The target was the response regulator receiver protein from Burkholderia plantarii.

Target sequence: MRSEMTLSFFEHAEDDIVWWRSPDTIRSSHARMLVVDDDRDAAEAWQFLAQAMGFECLAVTNARQVCETVRRWQPFAVVLDVAMPGIDGCELARRLRGGADTRSAILIAWSGFTSDAAMANAREAGFDAHCAKPLAPSRVLAALRRAVDRDAGLHAR

Starting binder sequence: MTPQEARLIFAEVLINEPADPEKYLKKLLGVSEETISGMPEEDQKEIRAEKKRIKKKIERIMKEQAQ

All structures and binding outcomes described here were predicted computationally, and none was measured.

The first variant combined Y24R and R53M and scored far below the starting sequence. In the binder, Tyr24 of helix 2 had packed against target Pro134, and Arg53 of helix 4 had formed a salt bridge with target Asp41. Neither replacement held a stable contact, so either loss could have been responsible.

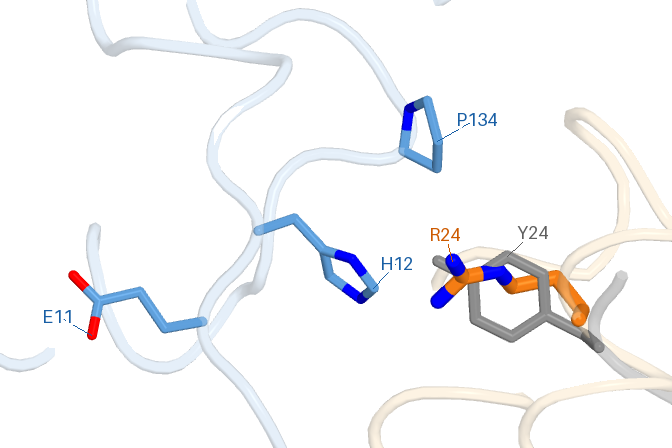
Y24R near target Glu11, His12 and Pro134, with the old side chain in gray, the new one in orange and target residues in blue. The close-ups each come from a single predicted structure, whose polar contacts are dashed; the text goes by what most predictions agree on, which may be fewer bonds.

With E12S and K23E, the design ranked far worse. Glu12, in the binder's first helix, had rested on target Pro137, which the shorter serine only grazed. Position 23 made no lasting target contact with either side chain, although its charge reversal could have mattered indirectly.

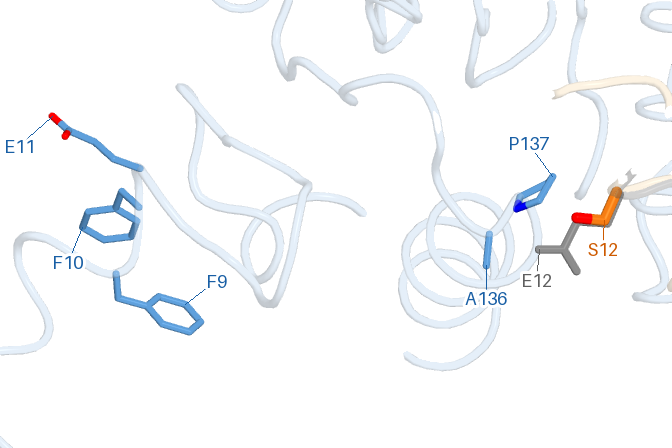
E12S with target Phe10, Ala136 and Pro137.

L8H together with M39F gave a better predicted binder, which became the parent sequence. His8 retained the leucine's packing on target Phe48 and Leu49 but lost Phe10, while binder Ala11 gained contact with Phe48. The binder's loop position 39 stayed out of the interface, and the contacts did not clearly explain the gain.

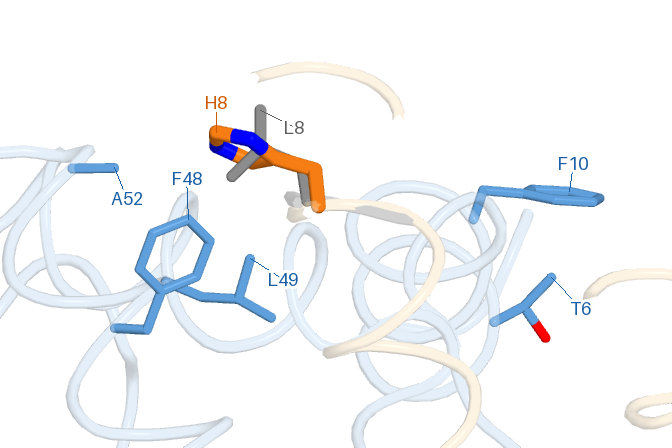
L8H with target Phe10, Phe48 and Leu49.

A variant carrying R7P, E12G and K57R was far inferior by the score and could not be placed reliably on the target. Binder Arg7 had packed on target Phe48 and Glu12 on Pro137, while Lys57 in helix 4 had paired with target Asp39 and Asp41. Proline and glycine both tend to destabilize helices and may have disturbed helix 1.

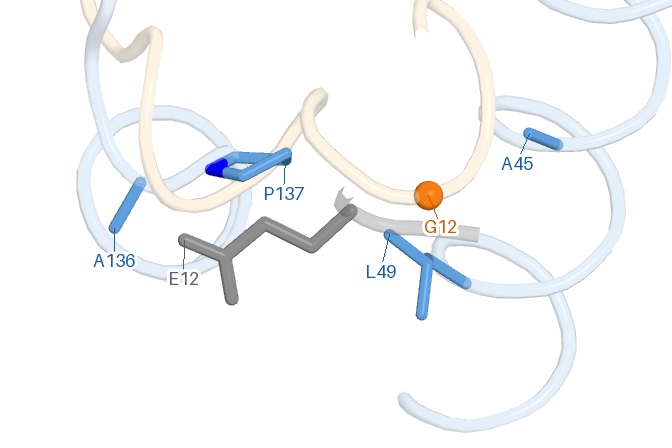
E12G laid onto the parent's pose, near target Leu49, Ala136 and Pro137.

The mutations I15V and K57Q scored far below the parent sequence, again without a dependable binding mode. Binder Ile15 had sat among target Ala45, Trp46, Trp110 and Pro137. Valine offered this hydrophobic site one carbon fewer, and neutral glutamine could not reproduce the salt bridges of Lys57.

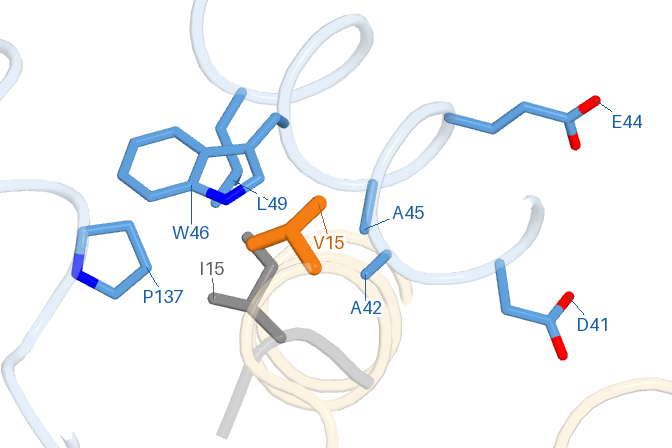
I15V laid onto the parent's pose, near target Ala45, Trp46 and Pro137.

Combining A11D, E12D and I15L produced a much poorer predicted binder whose placement was uncertain. Binder Ala11 had faced target Ala45, Phe48 and Leu49, probably a costly place to bury a carboxylate. The side chain that had met target Pro137 from position 12 was also shortened, and that at position 15 reshaped.

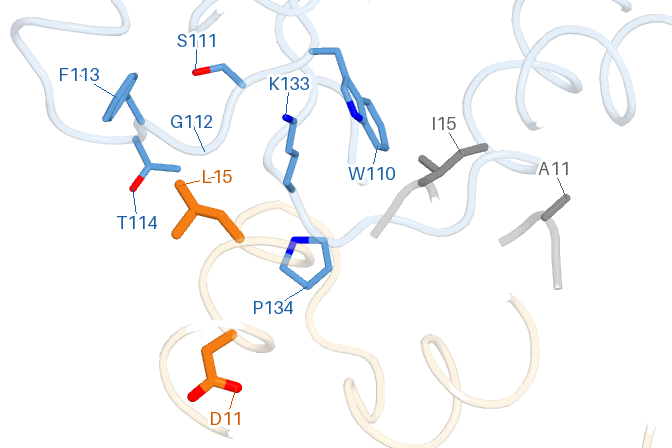
I15L and A11D laid onto the parent's pose, with target Trp110, Lys133 and Pro134.

L14M with I15T ranked far worse, and no reliable complex emerged. Binder Leu14 had lain against target Asp41. Threonine brought a hydroxyl to the nonpolar site of Ile15, a plausible penalty, though one inseparable from the effect of methionine.

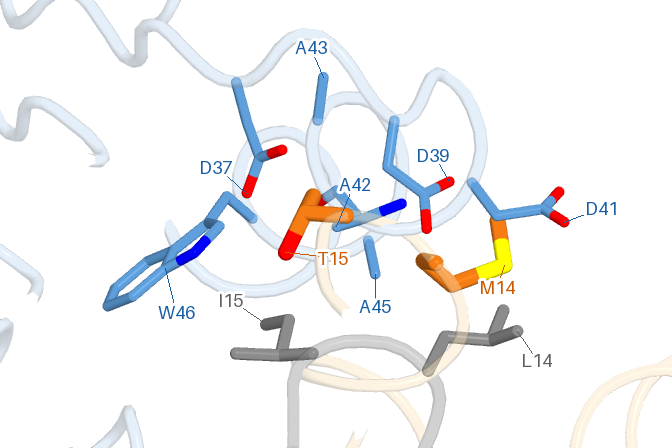
I15T and L14M laid onto the parent's pose, near target Asp41, Ala45 and Trp46.

The triple mutation R7W, H8R and R53A scored far lower. Binder Trp7 still packed on target Phe48, but Arg8 kept only Leu49, and Ala11 also lost Phe48. Ala53 could not replace the salt bridge to target Asp41, so both hydrophobic and ionic contacts were reduced.

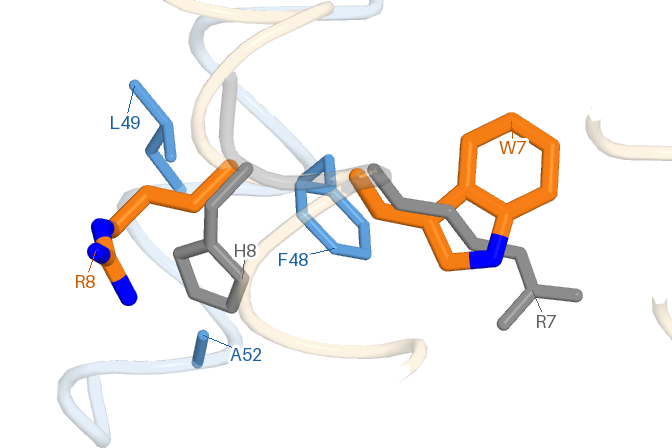
H8R and R7W with target Phe48, Leu49 and Ala52.

H8L, P18R and E34D together were superior by the score and were carried forward. The restored Leu8 packed on target Phe48 and Leu49, as histidine had. Arg18, in helix 1, formed a salt bridge with target Asp39 where proline had made no stable contact. Binder Glu12 gained target Ala136, Ala11 lost Phe48, and position 34 in helix 3 remained outside the interface. The new ion pair or the removal of a helical proline may have helped, but neither was tested alone.

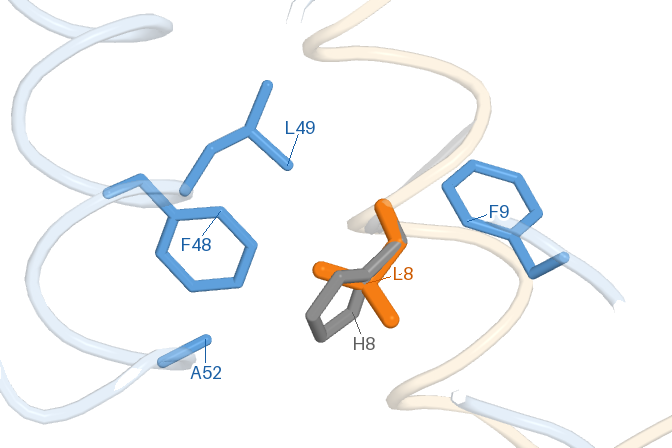
H8L near target Phe48 and Leu49, with the old binder laid onto the new pose.

Introducing A11F and N16L made the design a far poorer predicted binder. Phe11 added target Phe48 to its contacts, but binder Arg7 and Leu8 lost that residue and Glu12 lost Ala136, suggesting crowding by the ring. Leu16 packed on target Trp110, Pro134 and Pro137, yet could not make the hydrogen bond from Asn16 to the backbone of target Leu135.

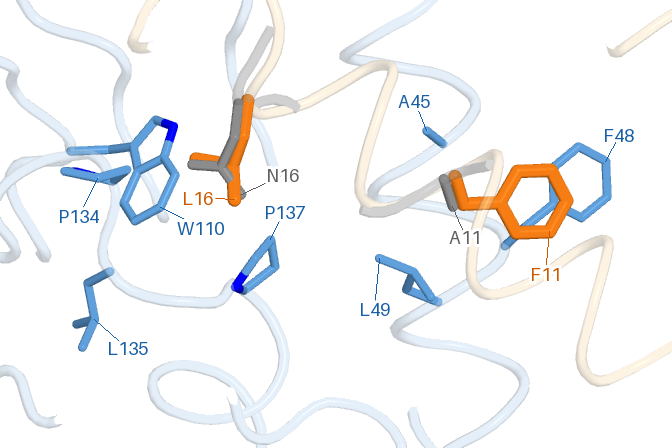
N16L and A11F with target Phe48, Trp110, Pro134 and Leu135.

The D20E and R53F variant ranked far below the parent sequence. In a binder loop, Glu20 packed on target Pro134, which aspartate had only brushed. Phe53 lay against target Asp41 without pairing with its charge, and the lost salt bridge seemed the likelier cost.

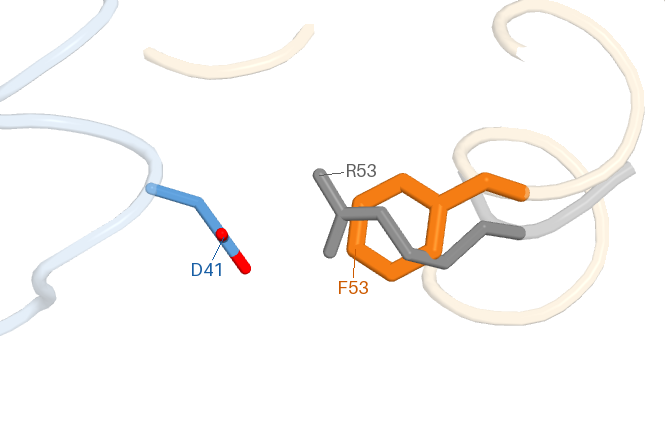
R53F with target Asp41.

I15L, R18G and A19E together proved far inferior by the score. Binder Leu15 reached target Ala42 but lost Trp110, and Leu14 lost Ala45. Gly18 gave up the salt bridge to target Asp39, while Glu19 packed on Lys133 and Pro134 as alanine had. Binder Glu17 no longer lay near the like charge of Asp39, but any relief was evidently insufficient.

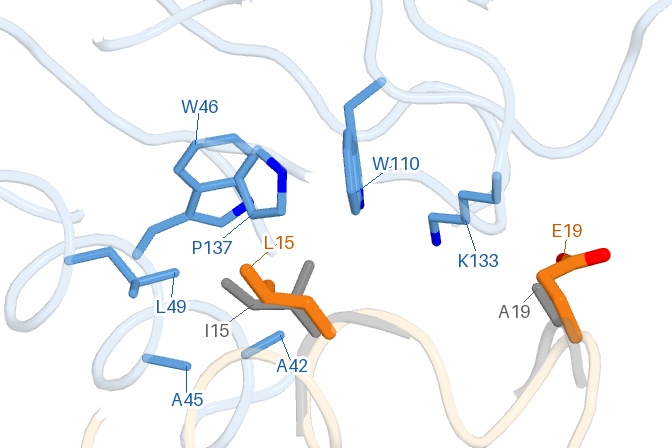
I15L and A19E with target Ala42, Trp46, Trp110 and Lys133.

Pairing I15L with N16T also scored far lower. Leu15 again exchanged target Trp110 for Ala42. Thr16 packed on target Trp110, Pro134 and Pro137 but lacked the hydrogen bond to Leu135, suggesting that added packing was a poor substitute for the original fit of these two residues.

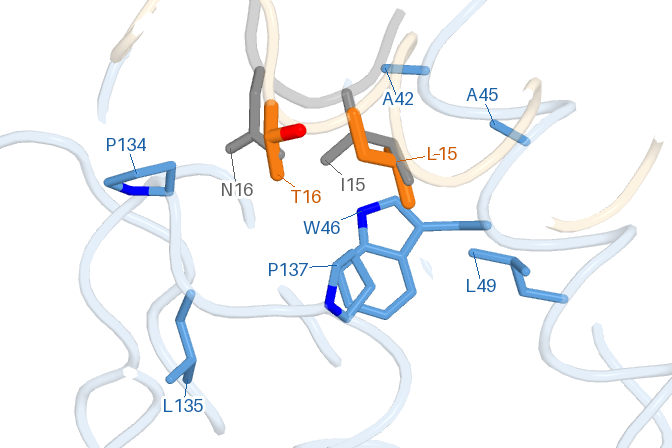
I15L and N16T with target Ala42, Trp46, Pro134 and Leu135.

The variant with L8K and E17A ranked better and became the parent sequence. Lys8 preserved packing on target Phe48 and Leu49, presumably through its aliphatic stem. Ala17, in helix 1, made no stable contact but removed a negative charge close to target Asp39. Reduced repulsion was a reasonable explanation, although lysine may also have contributed.

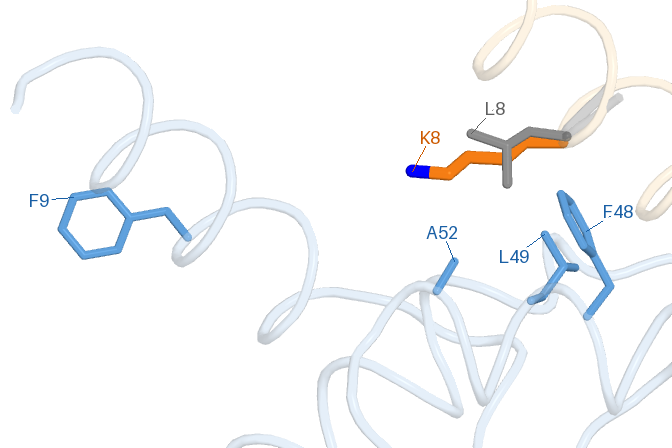
L8K with target Phe48, Leu49 and Ala52.

L14M and N16D yielded a much poorer predicted binder. Met14 kept the leucine's contacts with target Asp41 and Ala45, while binder Ala11 gained Phe48 and Glu12 lost Ala136. Asp16 remained on target Pro134 but lost the hydrogen bond to Leu135, perhaps because it lacked asparagine's amide donor.

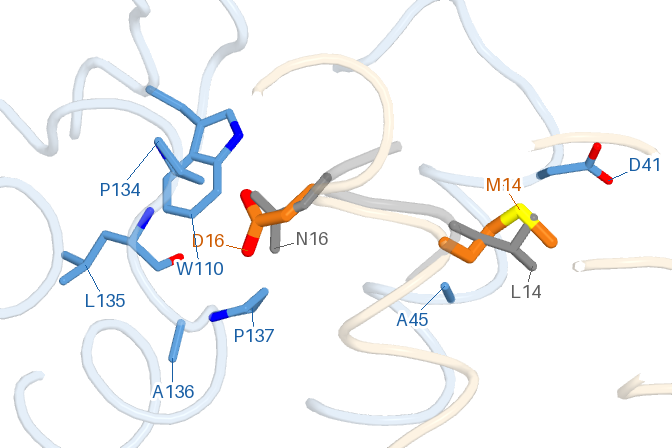
N16D and L14M with target Asp41, Ala45, Pro134 and Leu135.

A variant bearing E12T, I15V and Y24F ranked worse. Thr12 only skimmed target Leu49 and Pro137, where glutamate had packed on Ala136 and Pro137, and Val15 lost target Ala42. Phe24 maintained contact with target Pro134, and binder Ala11 gained Phe48. The two shorter side chains probably loosened the fit.

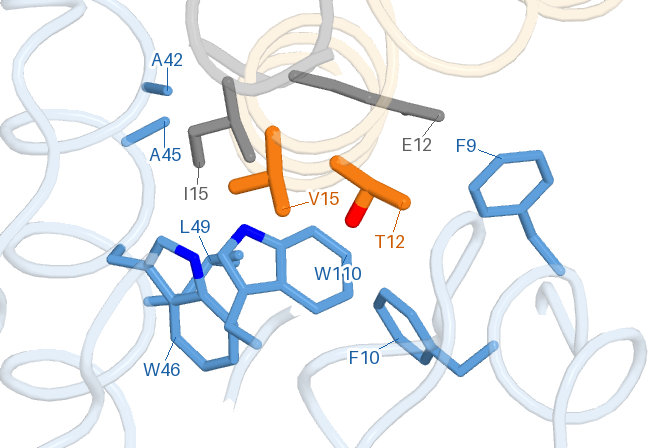
I15V and E12T with target Ala42, Trp46, Leu49 and Trp110.

With A11D and A19D, the binder scored far below the parent sequence and had no trustworthy placement. Ala11 had packed on target Ala45 and Leu49, and Ala19 on Lys133 and Pro134. As in the earlier A11D variant, a charge facing nonpolar residues was a likely cause.

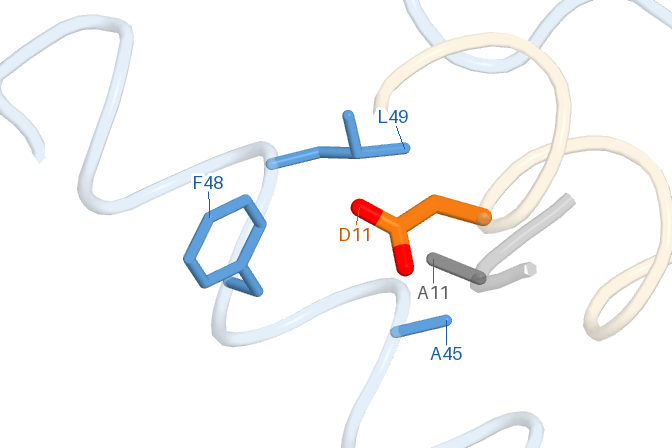
A11D laid onto the parent's pose, near target Ala45, Phe48 and Leu49.

Q4K combined with I15M was far inferior by the score. Lys4 lost the marginal helix 1 contacts that glutamine had made with target Phe48 and Ala52. Met15 reached target Leu49 but left Ala42 and Trp110, while binder Asn16 gained Trp110 and Ala19 lost Pro134. Unbranched methionine appeared to fit the site less well than isoleucine.

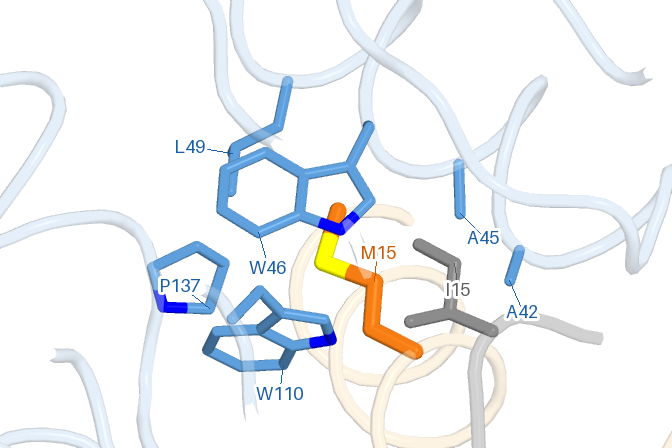
I15M with target Ala42, Trp46, Leu49 and Trp110.

R18G, A19S and S32N left the ranking essentially unchanged, and the parent sequence was retained. Ser19 kept alanine's packing on target Lys133 and Pro134, and the binder's loop position 32 made no lasting contact. Gly18 lost the salt bridge to target Asp39, suggesting that this pair was dispensable here unless the other mutations compensated.

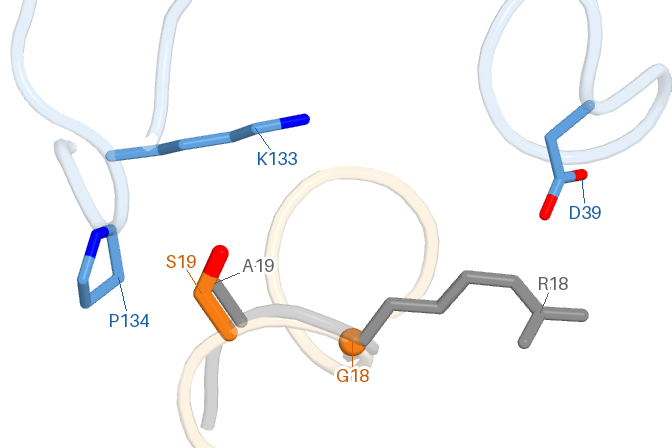
A19S and R18G with target Asp39, Lys133 and Pro134.

The best design carried L8K, E17A, P18R, E34D and M39F. It ranked far better than the starting sequence and had a confidently predicted interface.

Final binder sequence: MTPQEARKIFAEVLINARADPEKYLKKLLGVSEDTISGFPEEDQKEIRAEKKRIKKKIERIMKEQAQ

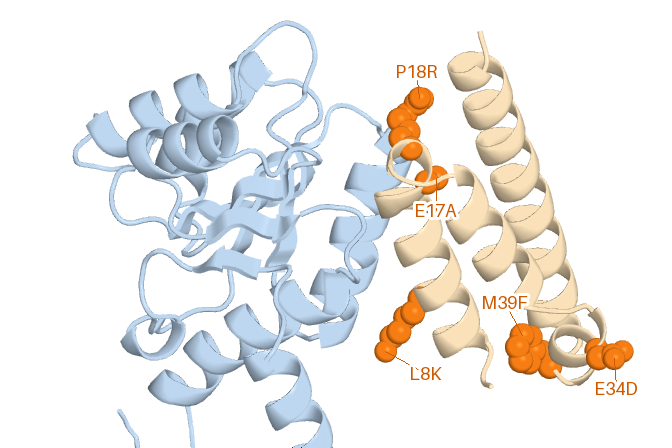
The final complex, with the target in pale blue, the binder in pale orange and side chains that differ from the start as orange spheres.

Although no mutation was tested alone, the predictions favored a closely fitted first helix. Binder position 15 was best as isoleucine, set among target Ala42, Ala45, Trp46, Trp110 and Pro137, and every variant replacing it ranked worse. Position 16 favored asparagine, hydrogen bonded to the target Leu135 backbone, and position 11 favored a small nonpolar residue against target Ala45 and Leu49. Binder Arg7, Glu12 and Leu14 supplied flanking packing, while Ala19 and Tyr24 covered target Pro134. Position 8 accommodated leucine, histidine or lysine against target Phe48 and Leu49.

Opposite target Asp39 and Asp41, the predictions favored positive charge from binder Arg53 and Lys57 and a neutral residue at position 17, with Arg18 seemingly optional. They disfavored charge or bulk at position 11, shorter side chains at position 12, proline or glycine within the core of the binding helix, and nonpolar replacements that sacrificed the Asn16 hydrogen bond or the Arg53 salt bridge.